Mutating a minibinder against a DUF1963 domain-containing protein

The target is a DUF1963 domain-containing protein, modelled with this sequence: MQIGAPRGIHMRYRFTSYHPAGDAEAAVTDGTRLGGLPHWLEEPQWPVDPYEDDLAPFMGQFRVPAADGDRMVYLFAIGFSGEHATVVQPGGQVTESFETRASATGPTELGQVHLLRVEEEIDFSHVEQNLEPVEDEDPDDREERLEEVLSERRKDAAGSIRMNQLGGPDVVPVWLQGDDLPGDGWQLVAQFDSYQLPFEVNFGDSGVGYLFLSPDHKTAEFFYQSC

The starting minibinder is: GKLEVKPDYAVIEINLRIKIAMGFLNEELKKDKKLAKKLFKLLKENGVLSKGVDESTKEKVKKLFPEAKEIESDNPDVILVEIPVEEIKRKLR

Predicted complex (target, then binder):
Amino acid sequence: MQIGAPRGIHMRYRFTSYHPAGDAEAAVTDGTRLGGLPHWLEEPQWPVDPYEDDLAPFMGQFRVPAADGDRMVYLFAIGFSGEHATVVQPGGQVTESFETRASATGPTELGQVHLLRVEEEIDFSHVEQNLEPVEDEDPDDREERLEEVLSERRKDAAGSIRMNQLGGPDVVPVWLQGDDLPGDGWQLVAQFDSYQLPFEVNFGDSGVGYLFLSPDHKTAEFFYQSC
Amino acid sequence: GKLEVKPDYAVIEINLRIKIAMGFLNEELKKDKKLAKKLFKLLKENGVLSKGVDESTKEKVKKLFPEAKEIESDNPDVILVEIPVEEIKRKLR
Repeated sequence: MQIGAPRGIHMRYRFTSYHPAGDAEAAVTDGTRLGGLPHWLEEPQWPVDPYEDDLAPFMGQFRVPAADGDRMVYLFAIGFSGEHATVVQPGGQVTESFETRASATGPTELGQVHLLRVEEEIDFSHVEQNLEPVEDEDPDDREERLEEVLSERRKDAAGSIRMNQLGGPDVVPVWLQGDDLPGDGWQLVAQFDSYQLPFEVNFGDSGVGYLFLSPDHKTAEFFYQSC
Repeated sequence: GKLEVKPDYAVIEINLRIKIAMGFLNEELKKDKKLAKKLFKLLKENGVLSKGVDESTKEKVKKLFPEAKEIESDNPDVILVEIPVEEIKRKLR
């Protein structure tokens, strides 16, 4: 998360994933990543795939800052239904419908850790609404200020509604279909473009997955939208 | 948007782009884990849920469940096959 983002300006934290080249970089990390095995902050709570009667494959973990300490959100895939189980630690819960086991290890979507390369962007979809007002400003001067900001957007080539991005308090989800926010105060943890992940996911056709953390930071919710 | 499953049906979604099929179960099947597992195993054993599914996969579903029928999809790369829950019960219980 970028600390100190300007008030009223929304950001995007677009990411790509990569397998690190060196063993030291590929070593265990307690941060946001795809693949490998979970870095459990508390007792392991590995969800069970109710159709396979075995541990659900781990997809990734996402560290979310909070005033009372960071949370880790862990994401696990259920192949038959396209569902995903979530676990939140510390002090959190597994997705309500899933049984868990106290196993620190299990199957994974990627045996090799993939780290995230994050590029920070201004979310220009809100630029006009967030442009700081100037008292008695000539409309031509305001238009010039707006064009300067929009010029930066054209350099950054933002245009697709499909993206991998990390969430945050200054991030507005990019919805493939319609706004599907779980509720007031739910925060985007990440969204995933099925075409840009290092493993195959079942988010329906050309789908985008969305992972949210509840306002009390105890539960997470995952769902996808598809074409 | 999200696939909505009618109360008395399950839907098998066949995605021709990524070549995977998955099941969307109604609330009754979600609660009946034994029956849902039998459905999963039957579909898996008959090549419906394996990677590499294609357009012919819908015929495999219809062969297993003759009352199943294709329903409309807004996406040309996706085939949706709707199966009556009562037929699933008759075959698997």

All structures and binding effects described here come from computer prediction, not from experiments.

The first mutant makes I20→Q and K34→E in the binder. I20, on the second strand, rests against target N202, while K34, on the second helix, has no consistent partner. The pair ranks higher and becomes the working design. Q20 only grazes target E200 and N202, E34 has no lasting contact, and binder R17 loses its hydrogen bond to target Y195, so the contacts don't explain the gain.

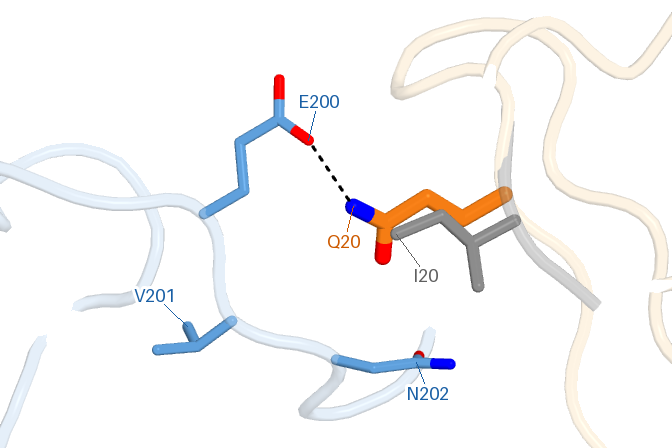
I20→Q near target E200 and N202, with the old side chain gray, the new one orange and target residues blue. Dashes in these pictures mark polar contacts in a single prediction; the text follows the consensus of the predictions, so the two can differ.

Next come K2→R and M22→Q. Loop residue K2 brushes target D180, and strand residue M22 lies against target N202 and Y224. This mutant outperforms the working design in silico, and both mutations are kept. R2 skims target Y224, while Q22 hydrogen-bonds to Y224 and the target's G82 backbone. Binder R17 also regains its bond to target Y195. An amide probably suits these polar partners better than methionine does, though neither mutation is tested alone.

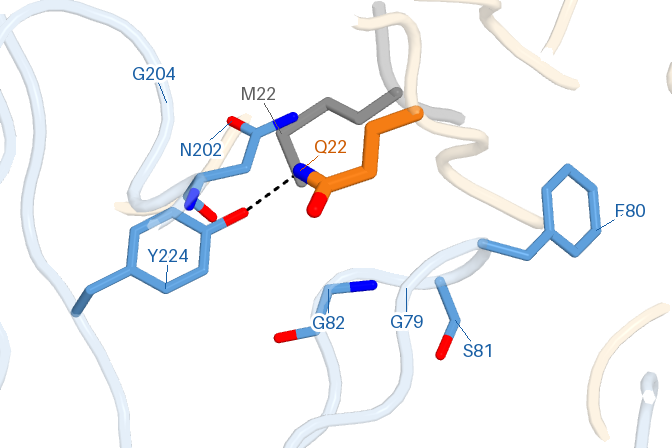
M22→Q among target S81, G82, N202 and Y224.

I18→N and Q20→T replace a loop residue touching target N202 and a glutamine now hydrogen-bonded to target E200. The result is a poorer predicted binder and is dropped. N18 hardly reaches E200, T20 has no stable partner, and binder Q22 loses its bond to target Y224. New contacts elsewhere apparently fail to compensate.

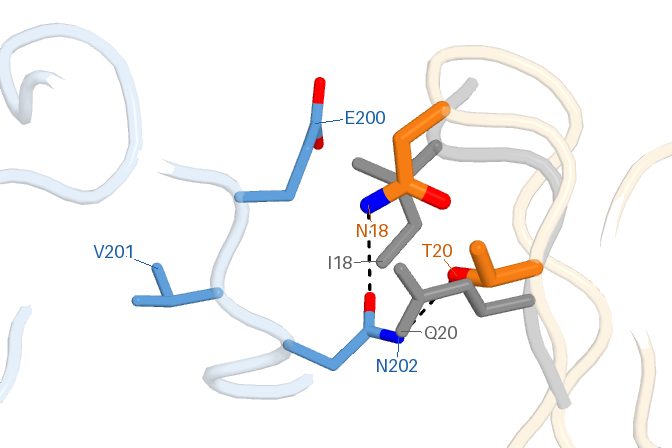
I18→N and Q20→T beside target E200, V201 and N202.

Q20→F removes the same bond to target E200, and F40→I changes a second-helix ring lying against target Y51, E52 and F80. Together they rank far lower. No reliable binding arrangement emerges, so losing either the polar partner or the broad aromatic surface could be responsible.

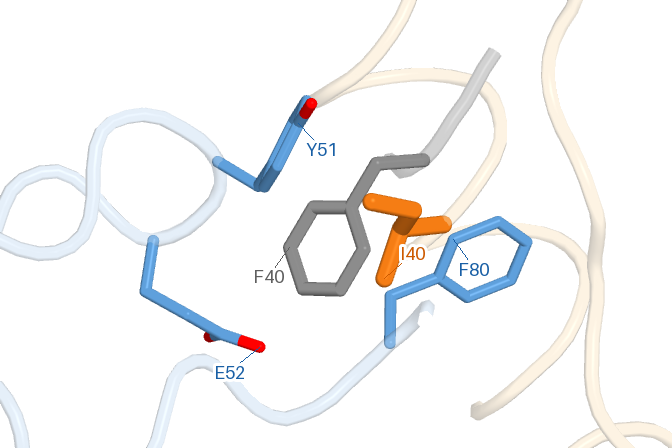
F40→I with target Y51, E52 and F80.

In Q22→H with L49→F, the outgoing glutamine bonds to target G82 and Y224, and the loop leucine touches target F80. The combination is expected to reduce affinity. F49 still meets F80, but H22 retains only target N202. The rigid imidazole probably cannot reproduce glutamine's hydrogen-bond geometry, although F49 may share the blame.

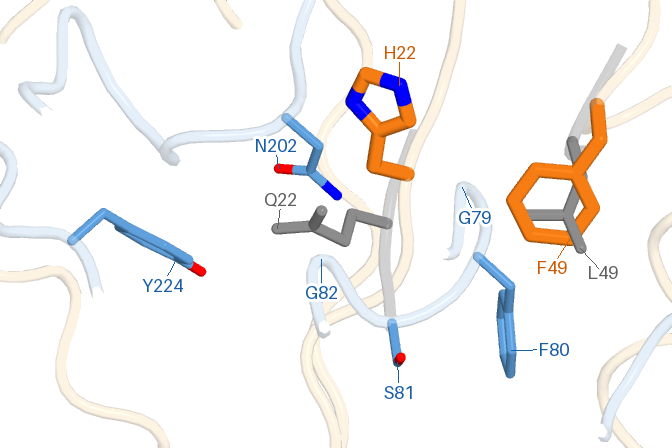
Q22→H and L49→F with target F80, G82, N202 and Y224.

Q22→T shortens that same glutamine, while K44→H replaces a second-helix lysine salt-bridged to target E52. This mutant underperforms badly in silico. The model cannot place it convincingly, plausibly because threonine lacks reach and a mostly neutral histidine is a weak partner for glutamate.

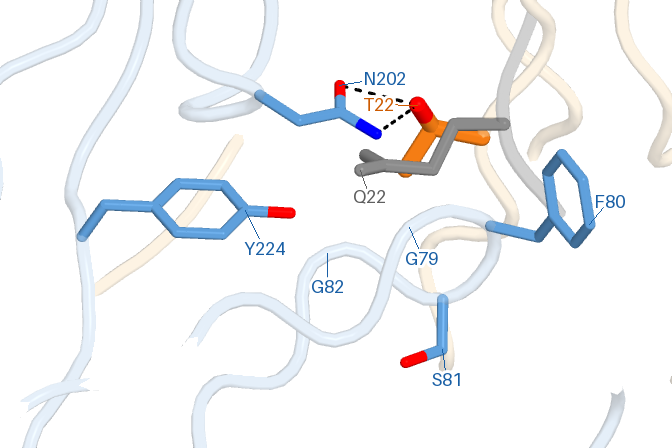
Q22→T near target G82, N202 and Y224.

K37→R and L43→H both fall on the second helix, where K37 pairs with target D53 and L43 lightly touches target F80. They are predicted to be strongly deleterious. Again there is no dependable complex to inspect. A polar ring replacing leucine might disturb helix packing, but this pair cannot separate the two effects.

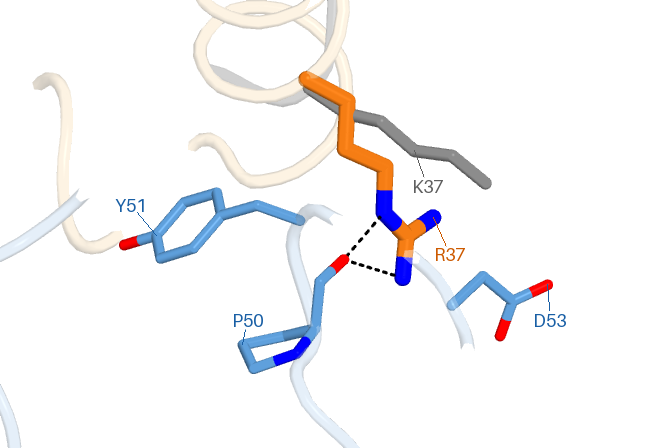
K37→R beside target P50, Y51 and D53.

G23→A, alone, changes a strand residue whose backbone hydrogen-bonds to the backbone of target F80. It is expected to enhance affinity and joins the working design. The bond is unchanged, so the benefit may come from restricting a flexible glycine and steadying the strand.

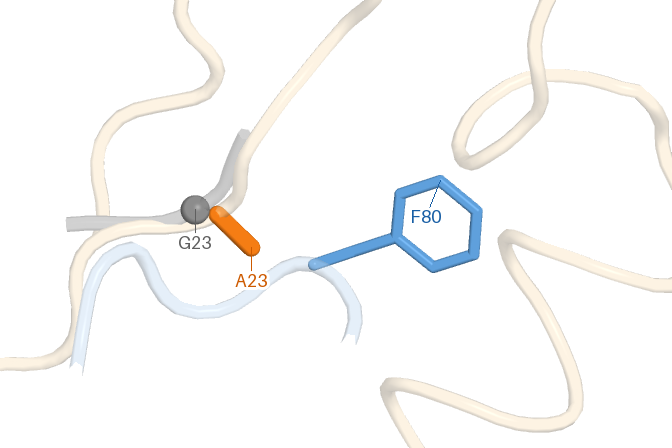
G23→A next to target F80.

A36→M and F40→H alter helix residues that both touch target Y51, with F40 also meeting target F80 and S81. The predicted effect is roughly neutral, and neither is adopted. M36 stays on Y51, while H40 keeps both aromatic neighbors and hydrogen-bonds to target E52 and the Y51 backbone. Packing is gained and lost elsewhere, so the changes may cancel.

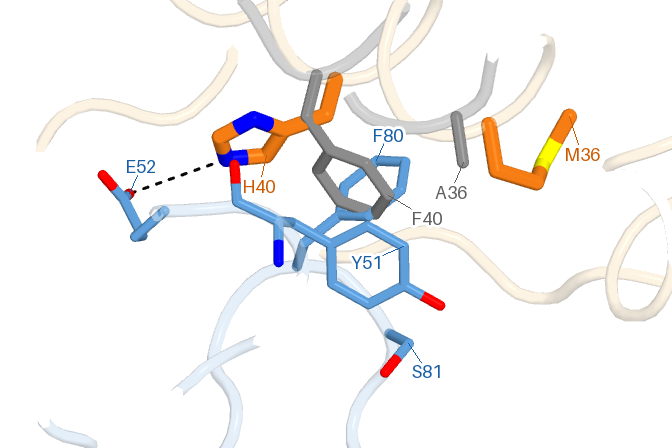
A36→M and F40→H with target Y51, E52, F80 and S81.

A23→V enlarges the residue paired with the backbone of target F80. It ranks about the same, so alanine stays. The backbone bond persists, suggesting that a branched side chain fits here but adds little.

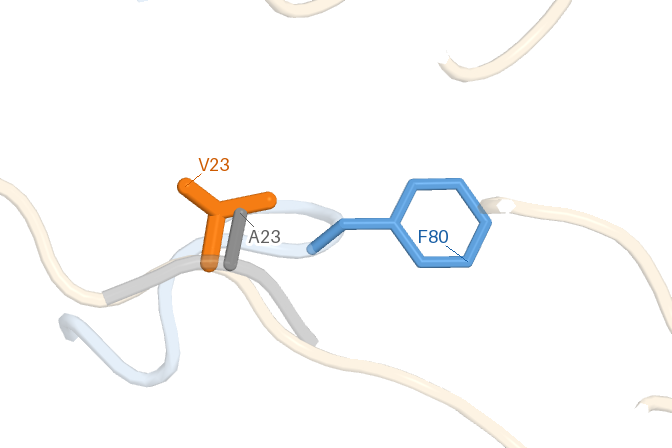
A23→V next to target F80.

R17→A and L49→V trim two loop residues, which lean on target Y195 and F80 respectively. A much poorer predicted binder results. The binder shifts on the target, A17 has no regular contact, V49 scarcely reaches F80, and binder Q22 loses its bond to target G82. Either longer side chain may help hold the binder in register.

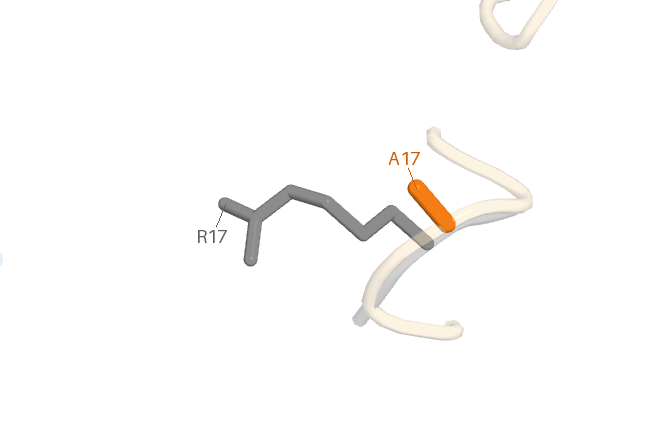
R17→A, with the earlier binder superimposed on the new pose and no target residue near enough to draw.

F40→H returns, now with K44→R. F40 sits against target Y51, F80 and S81, while K44 touches F80 and forms a salt bridge with target E52. This version ranks far lower. Both new residues bond to E52, but H40 no longer packs against Y51, nor R44 against F80. Since H40 is tolerated alongside M36, arginine or this particular pairing is the likelier problem.

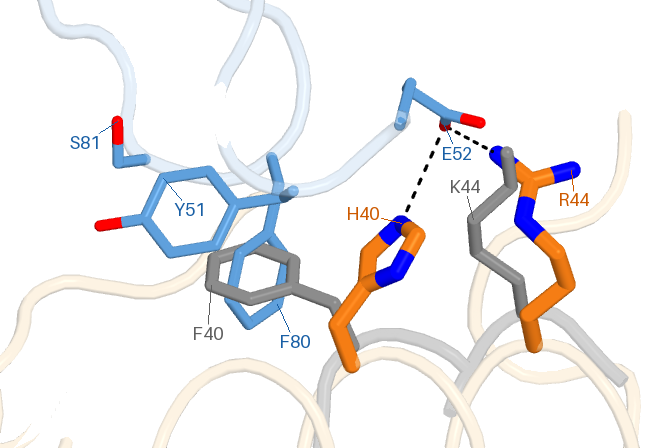
F40→H and K44→R with target Y51, E52, F80 and S81.

R2→Q and A23→S change an arginine that now pairs with target D180 and rests on target F223, plus the alanine bonded to target F80. The mutant underperforms in silico. S23 keeps the backbone bond, whereas Q2 trades its old partners for target Q177. The lost charge pair is a plausible cause, though serine may contribute.

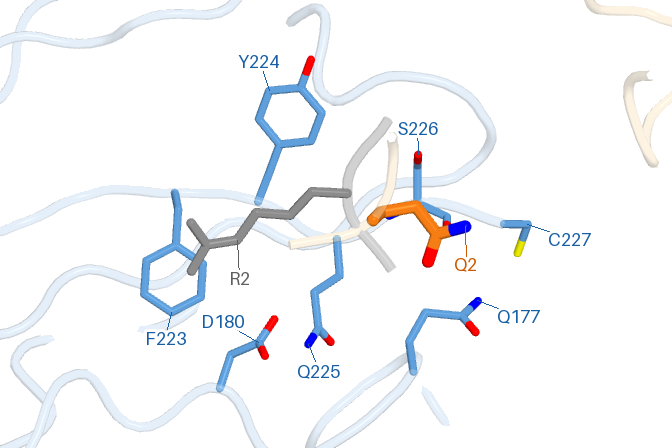
R2→Q near target Q177, D180 and F223.

K37→R is tried with D77→N. K37 touches target Y51 and pairs with target D53, and loop residue D77 has no persistent contact. The mutations are predicted to be beneficial, and both are carried forward. R37 keeps those partners and adds a hydrogen bond to the target's P50 backbone, while N77 bonds to target D205. Removing a negative charge near D205 probably helps, as may arginine's extra hydrogen-bond donors. In hindsight, L43→H is the stronger suspect in the earlier R37 mutant.

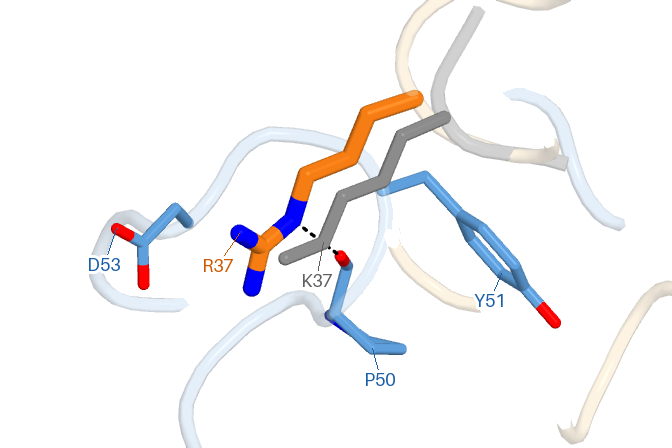
K37→R with target P50, Y51 and D53.

R17→K and Q22→A replace an arginine now salt-bridged to target D205 and the glutamine bonded to target G82 and Y224. They are expected to reduce affinity sharply and are discarded. K17 bonds to target Y195 instead, and A22 makes only glancing contacts. Losing the amide's bonds, the salt bridge, or both could explain the drop.

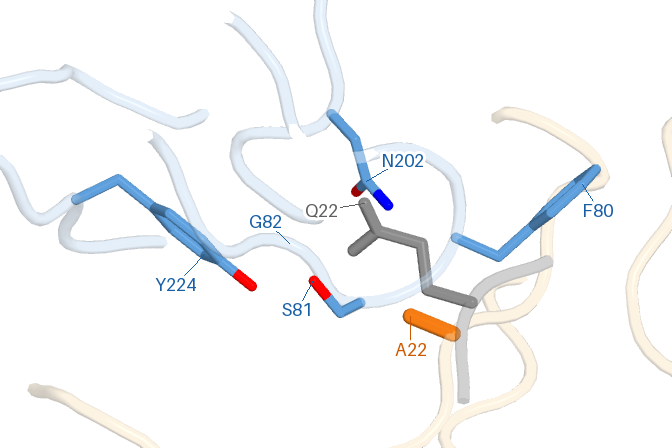
Q22→A among target F80, G82, N202 and Y224.

The best design overall carries K2→R, I20→Q, M22→Q, G23→A, K34→E, K37→R and D77→N. It ranks far higher than the start, with a confidently predicted interface.

Its sequence is: GRLEVKPDYAVIEINLRIKQAQAFLNEELKKDKELARKLFKLLKENGVLSKGVDESTKEKVKKLFPEAKEIESDNPNVILVEIPVEEIKRKLR

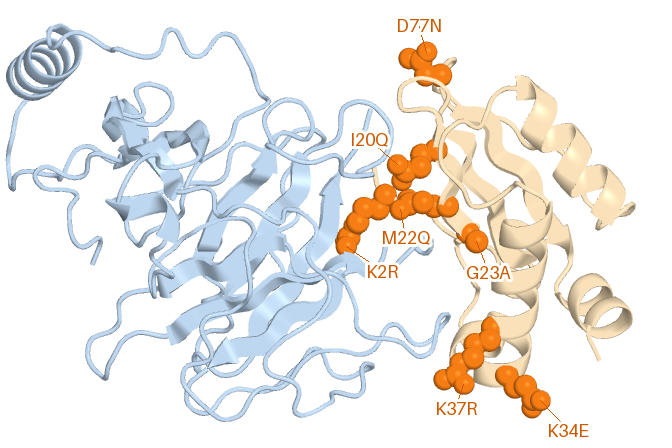
The final complex, with the target pale blue, the binder pale orange and side chains that differ from the start as orange spheres.

For this target, the predictions favor a polar binder strand: glutamine at 22 reaching target G82 and Y224, glutamine at 20 beside target N202, and alanine or valine at 23, whose backbone pairs with target F80. Around target Y51 and F80 they favor hydrophobic packing, supplied by binder L25, A36, F40 and L49. The target's acidic residues are best met by positive side chains, with binder R2, R17, R37 and K44 facing target D180, D205, D53 and E52 respectively, and by a neutral amide at binder position 77.

The predictions disfavor replacing binder Q22 with histidine or something short, trimming R17 or L49, removing the charge at 2, swapping K44 even for arginine, and putting asparagine at 18, threonine or phenylalanine at 20, isoleucine at 40 or histidine at 43. Each of those warnings comes from a double mutant, so the blame on any single residue remains an inference.